A leucine on a helix of glutathione S-transferase from Ferrimonas offers a binder both a nonpolar side chain to pack against and a backbone to hydrogen-bond with. The starting design, a 63-residue minibinder, meets it with two helices.

Target sequence: MILYTSDASPFARLVRILIQHLGLEVEERVVSPFEQDEELRQHNPLGKIPCLLTPLGALYDSALICRYLLAQVGTELDQEQQDWDRAQQAVLVDGLLDSAVALRMEQTREGEGTRSPFWSLRHQDTLHHGLMRLEGQPTALPSGNTLAAWRLLVLLEYLDFRHPKLAWRPLYPALERWWQSQRSPLTEATAPR

Starting binder: GMTEEERQRELASIARQIEVAKEEQGMFERDYAASGELENAINATHHRHVAKDLKALAERVRQ

In silico complex, binder last:
């Protein structure tokens, strides 16, 4: 199997954590998110990473890729398909990741003079509302070596990486304590860069 | 139920979160006054919204 990825992509990171946890042999092909990659586009018309090439064809996005990989080995790691509350939490965390990436894309448009203050603030406030919701329900936060836990950890570490000015650690102390309990050599090995 | 001890602990935690949000807001307001850079105004506005929402949360916990 071949994974189209980058070191900075949080959605690709989630897939990479799962691959490493499962001990799967997957060739990684690094692509630039700012360039049109003809090989990637041939397999994924959305032109987005991650994209996983399997014997069954190309799979995208990260949620479908993770679902496919978990189906190969069992379902104990995939509480998001068996629990409606966990499924809703996954939708929330993925939506917050979407907002964090969109905010980053607004920042990269600064040099083109097309950065939108309205959309920048909208994305920042969306992140706050989602983080405040998660902070308020600490007993509902995911735990262990699970896709749900990795999804939330990936979000929080992406905020450290690209959005340190949001200051999530001092603002959301229950999430910070949760992060301390969930970080591992596996998550450290895949940290964004 | 939440016990009165648990309520006071939660209110103390929220008060610290509000203090952080207000400190961040003030820092970006000063940076905006010094630079005129729009990003600082956006970040100040964002942290003002965070502080407002945390104050509303504290009021709900008091009830």

That leucine is the target's Leu171. The binder's first helix lies against it and the nearby Pro170 and Pro173, while the second runs from the target's Pro117 to Met132. Every structure and outcome here is computed, and none rests on a binding measurement. Each candidate is made from and compared with the current lead, initially the starting design.

## Methionine at 50

The first candidate has methionine in place of Val50, which sits on the second helix against the target's His128 and Leu171. By the model, it is far less likely to bind. No reliable pose emerges, perhaps because the longer side chain overfills a snug space.

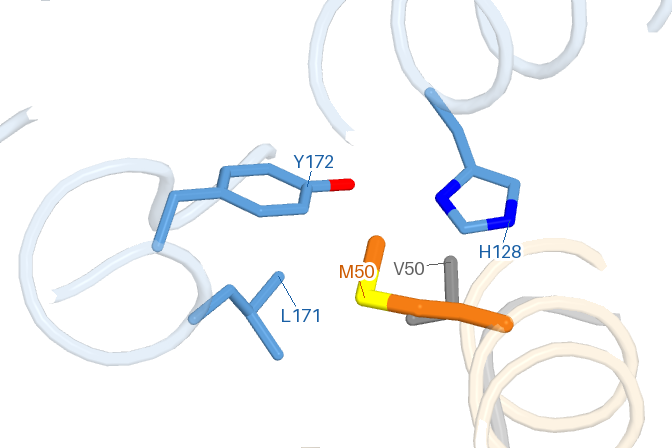
Methionine (orange) in place of Val50 (gray), overlaid on the earlier pose, with target His128, Leu171 and Tyr172 (blue). Only one of the repeated predictions is pictured each time, with dashes for its possible hydrogen bonds; the text follows the consensus of the predictions, so the two can differ.

## Leucine at 39

Leucine in place of Glu39 changes a second-helix residue that forms a salt bridge with the target's Arg115. The model rates binding less likely and cannot place the binder confidently. A nonpolar group may suit this charged neighborhood poorly.

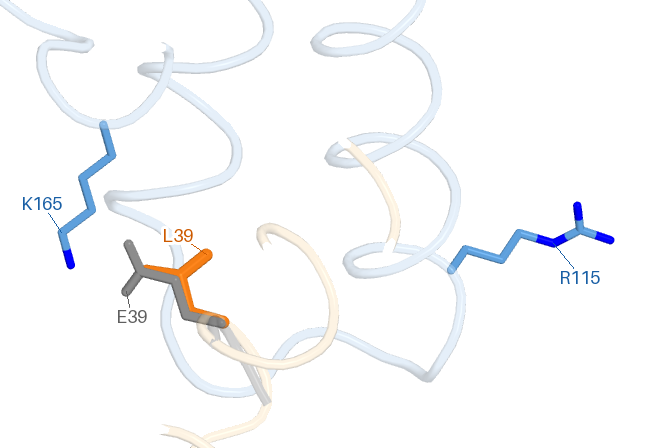
Leucine in place of Glu39, with target Arg115 and Lys165.

## Glutamate at 13

On the first helix comes glutamate in place of Ser13, which only grazes the target's Pro173. Binding is predicted to be much less likely. The pose becomes uncertain, a result that so faint a contact does not explain.

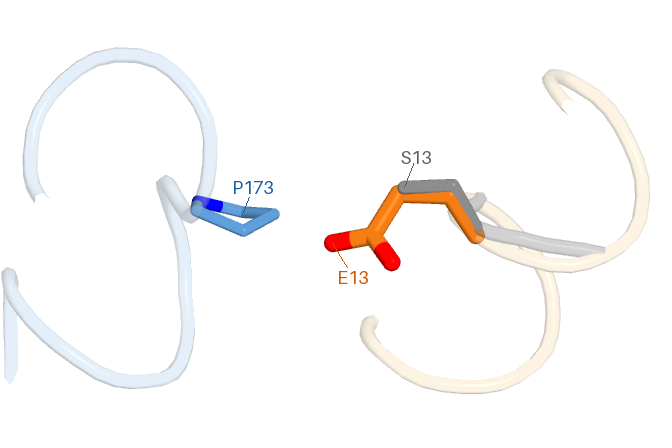
Glutamate in place of Ser13, overlaid on the earlier pose, with target Pro173.

## Phenylalanine at 20

Phenylalanine in place of Val20 enlarges a first-helix residue resting on the target's Pro170 and Leu171. This candidate is more likely to bind, by the model, and becomes the current lead.

The ring keeps both contacts and reaches the target's Ala167, while binder Gln17 now packs against Leu171. This broader packing seems to outweigh the loss of binder Glu24's contact with Ala167 and binder His47's hydrogen bond to the target's Lys165 backbone.

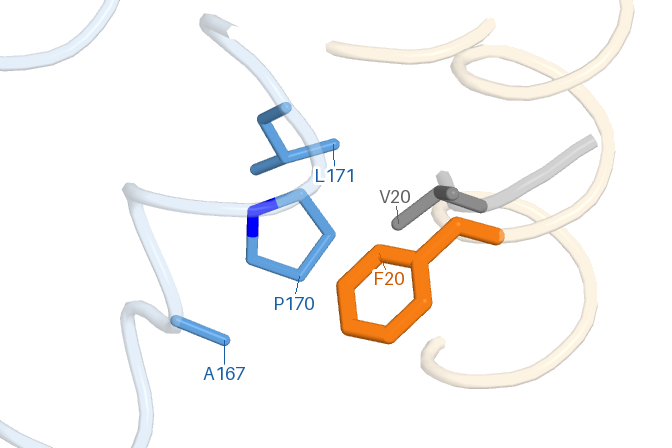
Phenylalanine in place of Val20, with target Ala167, Pro170 and Leu171.

## Leucine at 28

Next is leucine in place of Phe28, a first-helix ring lying against the target's Lys165. The model finds this candidate less likely to bind. Binder Leu54 gains contact with the target's Met132, but Leu28 has no steady partner, probably because it lacks the ring's reach.

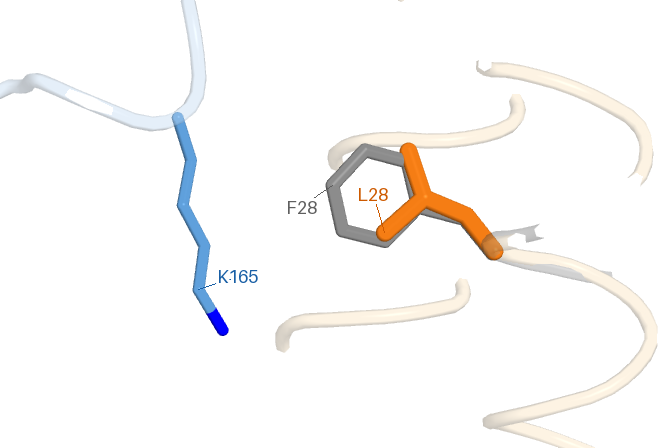
Leucine in place of Phe28, with target Lys165.

## Tyrosine at 20

Tyrosine in place of Phe20 adds a hydroxyl to the ring covering the target's Ala167, Pro170 and Leu171. Binding becomes less likely in the model. The ring keeps Pro170 and Leu171 but loses Ala167, suggesting that a polar tip fits this nonpolar patch poorly.

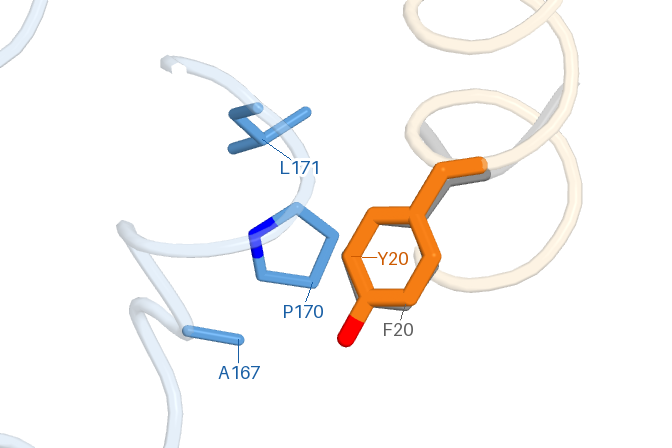
Tyrosine in place of Phe20, with target Ala167, Pro170 and Leu171.

## Tyrosine at 17

This candidate has tyrosine in place of Gln17, a first-helix residue that touches the target's Leu171 and Pro173 and hydrogen-bonds to the Leu171 backbone. It is far less likely to bind, by the model, and has no dependable pose. A rigid ring probably cannot reproduce that bond's geometry.

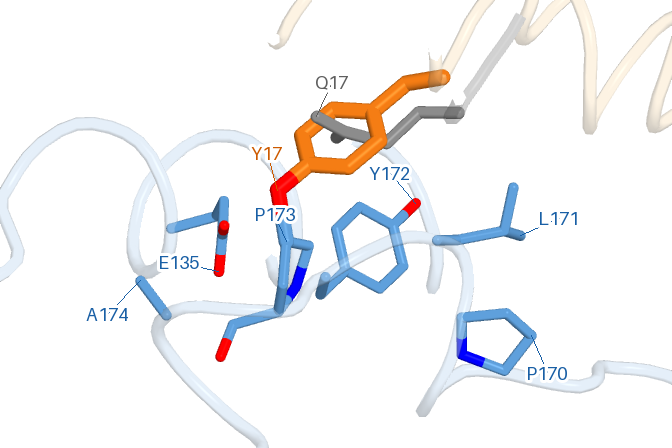
Tyrosine in place of Gln17, with target Glu135, Leu171 and Pro173.

## Leucine at 20, isoleucine at 28

Leucine in place of Phe20 and isoleucine in place of Phe28 remove the rings on the target's Ala167, Pro170 and Leu171 patch and on Lys165, respectively. The model judges binding far less likely and offers no firm placement. Lost packing is plausible, though this pair cannot apportion the blame.

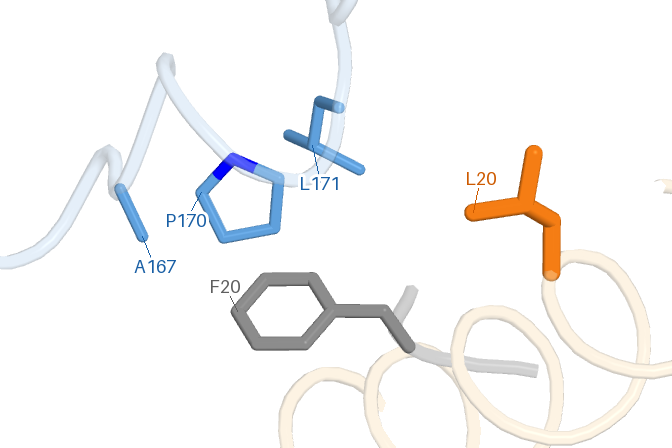
Leucine in place of Phe20, overlaid on the earlier pose, with target Ala167, Pro170 and Leu171.

## Aspartate at 20

Aspartate in place of Phe20 brings a short, charged side chain to the target's Ala167, Pro170 and Leu171. The predicted likelihood of binding falls steeply, and no clear pose remains. A carboxylate here would presumably shed water without gaining a polar partner.

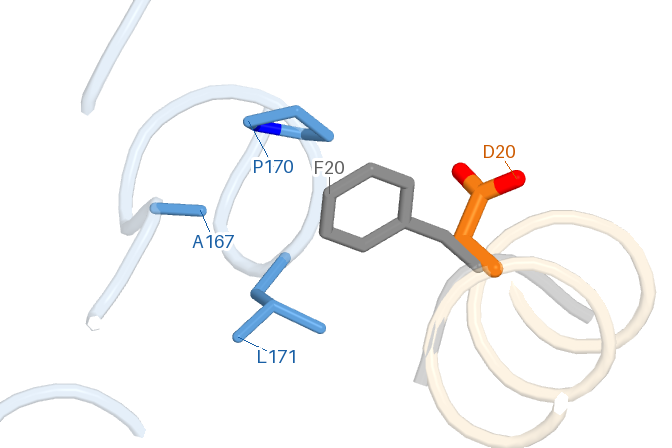
Aspartate in place of Phe20, overlaid on the earlier pose, with target Ala167, Pro170 and Leu171.

## Isoleucine at 28

Isoleucine in place of Phe28, the ring against the target's Lys165, now appears alone. By the model, binding is far less likely, with no settled pose, so this mutation could account for the earlier pair's result. Isoleucine is short like leucine, and its branching near the backbone may also suit the helix less well.

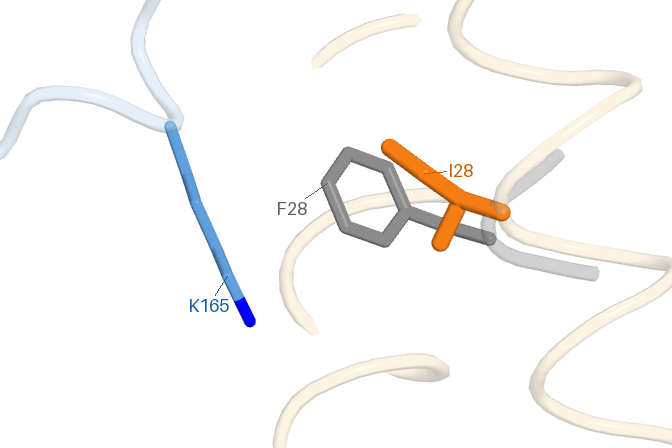
Isoleucine in place of Phe28, with target Lys165.

## Leucine at 20, phenylalanine at 45

Leucine in place of Phe20, over the target's Ala167, Pro170 and Leu171, accompanies phenylalanine in place of Thr45, a second-helix contact of the target's Leu121. The candidate is computed to be much less likely to bind, and its position is unresolved. Lost coverage at 20, crowding at 45 or both could be responsible.

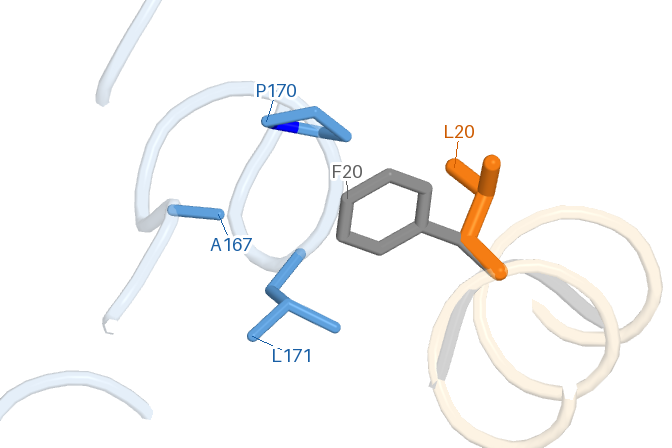
Leucine in place of Phe20, overlaid on the earlier pose, with target Ala167, Pro170 and Leu171.

## Glutamate at 17, valine at 38

Glutamate in place of Gln17 alters the residue bonded to the target's Leu171 backbone, while valine in place of Leu38 shortens a second-helix contact with its Pro117. Binding is far less likely, by the model, and no trustworthy pose appears. Charged glutamate cannot donate a hydrogen bond, a possible cause, but neither mutation is tested alone.

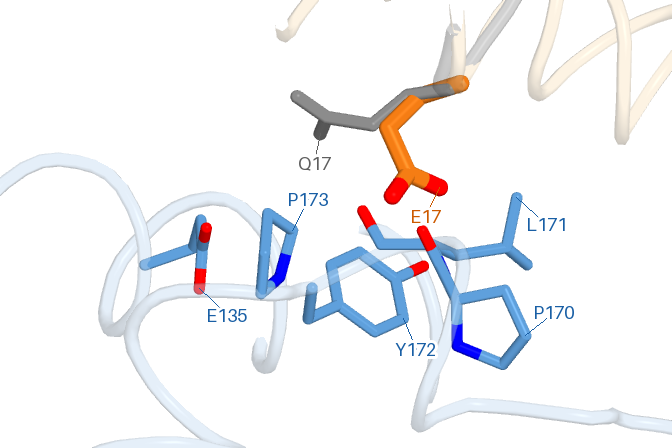
Glutamate in place of Gln17, overlaid on the earlier pose, with target Glu135, Leu171 and Pro173.

## Valine at 42, glutamate at 53

On the second helix, valine in place of Ile42 trims a residue touching the target's Pro117, Ser120 and Leu121. Glutamate in place of Asp53 lengthens one that hydrogen-bonds to the target's His128 and touches Met132. The model finds the pair less likely to bind.

Val42 keeps the same partners, whereas Glu53 rests against the target's His128 and His129 without the bond. Binder Glu39 loses its salt bridge, and binder Leu54 takes over from Leu57 on Met132. The lost polar interactions may matter, but the mutations' effects cannot be separated.

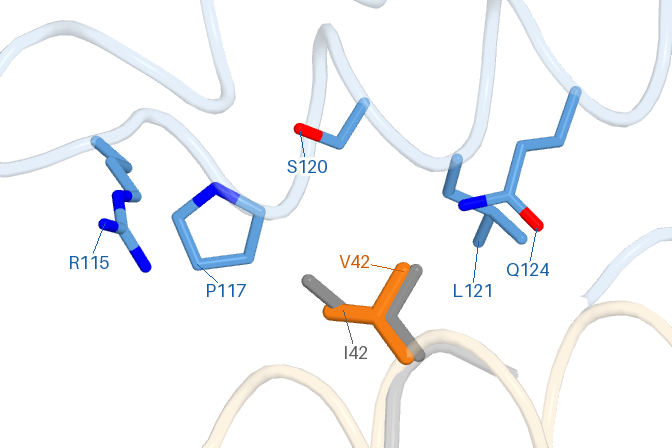
Valine in place of Ile42, with target Pro117, Ser120 and Leu121.

## Arginine at 17

Arginine in place of Gln17 lengthens the residue that touches the target's Leu171 and Pro173 and bonds to the Leu171 backbone. This candidate is far more likely to bind, by the model, and becomes the current lead, retaining Phe20.

Arg17 preserves all those interactions. Binder Leu54 displaces Asp53 and Leu57 as the partner of the target's Met132, and the Glu39 salt bridge disappears, so it seems dispensable. A flexible, positive hydrogen-bond donor may suit the nearby target Glu135, although no steady salt bridge appears and the contacts do not explain so large a gain.

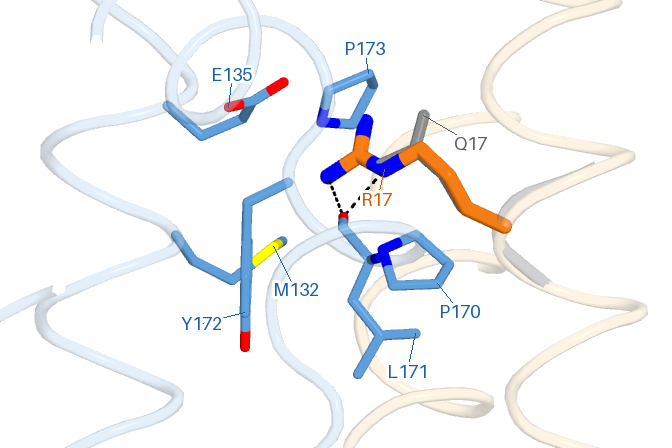
Arginine in place of Gln17, with target Glu135, Leu171 and Pro173.

## Phenylalanine at 54

Phenylalanine in place of Leu54 enlarges the second-helix residue on the target's Met132. The model rates it about as likely to bind, so the current lead stays.

The ring adds the target's His128, Leu171 and Tyr172, and binder Asp53 and Leu57 return to Met132. Binder Arg17 trades its backbone bond for a salt bridge with the target's Glu135, while binder His46 leaves the target's Leu166. Gains and losses apparently cancel.

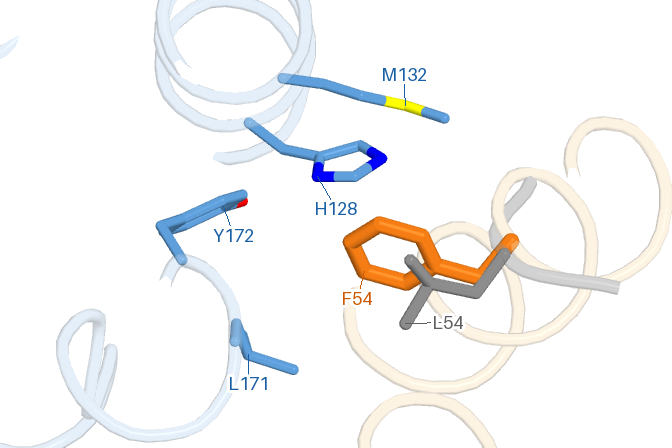
Phenylalanine in place of Leu54, with target His128, Met132, Leu171 and Tyr172.

## Histidine at 50

Histidine in place of Val50 sets a polar ring by the target's His128 and Leu171. Binding is modelled as far less likely, with no convincing pose. As with methionine, the space seems too tight for a larger side chain.

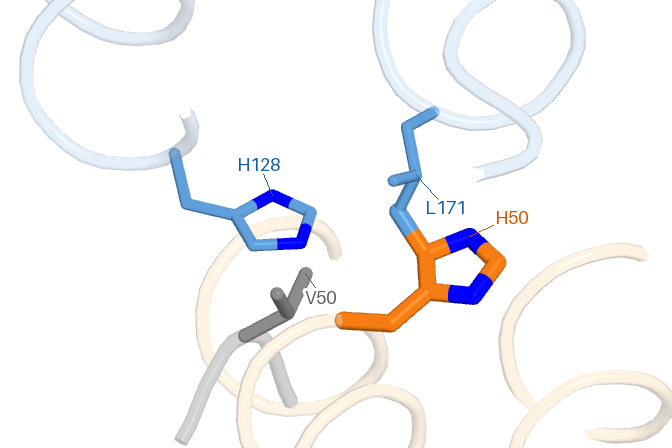
Histidine in place of Val50, with target His128 and Leu171.

## Glutamate at 9, glutamine at 24

The first helix receives glutamate in place of Arg9, which has no lasting target contact, and glutamine in place of Glu24, which just brushes the target's Lys165 and Ala167. By the model, this candidate is more likely to bind, and both mutations are kept. Contacts at both positions are unchanged, so they explain neither the gain nor which mutation supplies it.

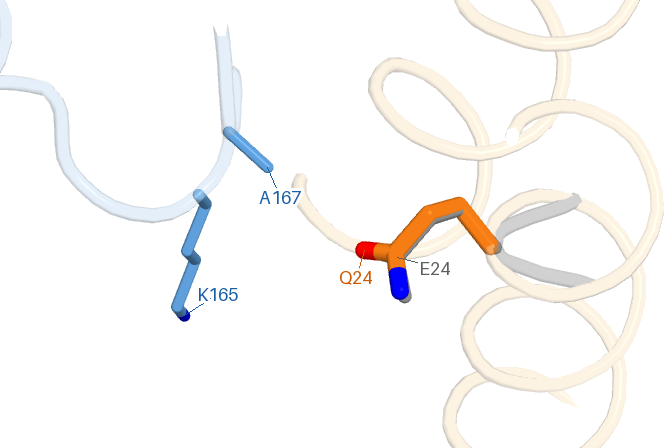
Glutamine in place of Glu24, with target Lys165 and Ala167.

## What the target favors

The best design carries Glu9, Arg17, Phe20 and Gln24. Its interface is confidently predicted, and by the model it is far more likely to bind than the starting design.

Final binder: GMTEEERQEELASIARRIEFAKEQQGMFERDYAASGELENAINATHHRHVAKDLKALAERVRQ

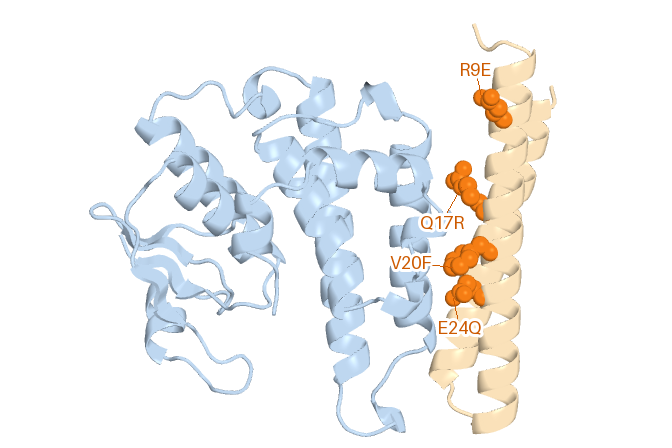
The final complex, with the target pale blue, the binder pale orange and side chains that differ from the start as orange spheres.

The predictions favor a binder that surrounds the target's Leu171 with a flexible hydrogen-bond donor at 17, preferably arginine, a nonpolar ring at 20 and a compact valine at 50. They also favor phenylalanine at 28 against the target's Lys165.

Along the second helix, binder Leu38, Ile42 and Thr45 cover the target's Pro117 and Leu121, and Leu54 meets its Met132, where phenylalanine brings no predicted advantage. Between them, binder Asn43 hydrogen-bonds to the target's Gln124, His46 and His49 to its Asp125, His47 to its Lys165 backbone and Asp53 to its His128, though none of these bonds is tested alone.

The predictions argue against larger side chains at 50, polar groups at 20, shorter aliphatic residues at 28, tyrosine at 17, glutamate at 13 and leucine at 39. They favor glutamate at 9 together with glutamine at 24, so positions with little or no target contact also deserve attention.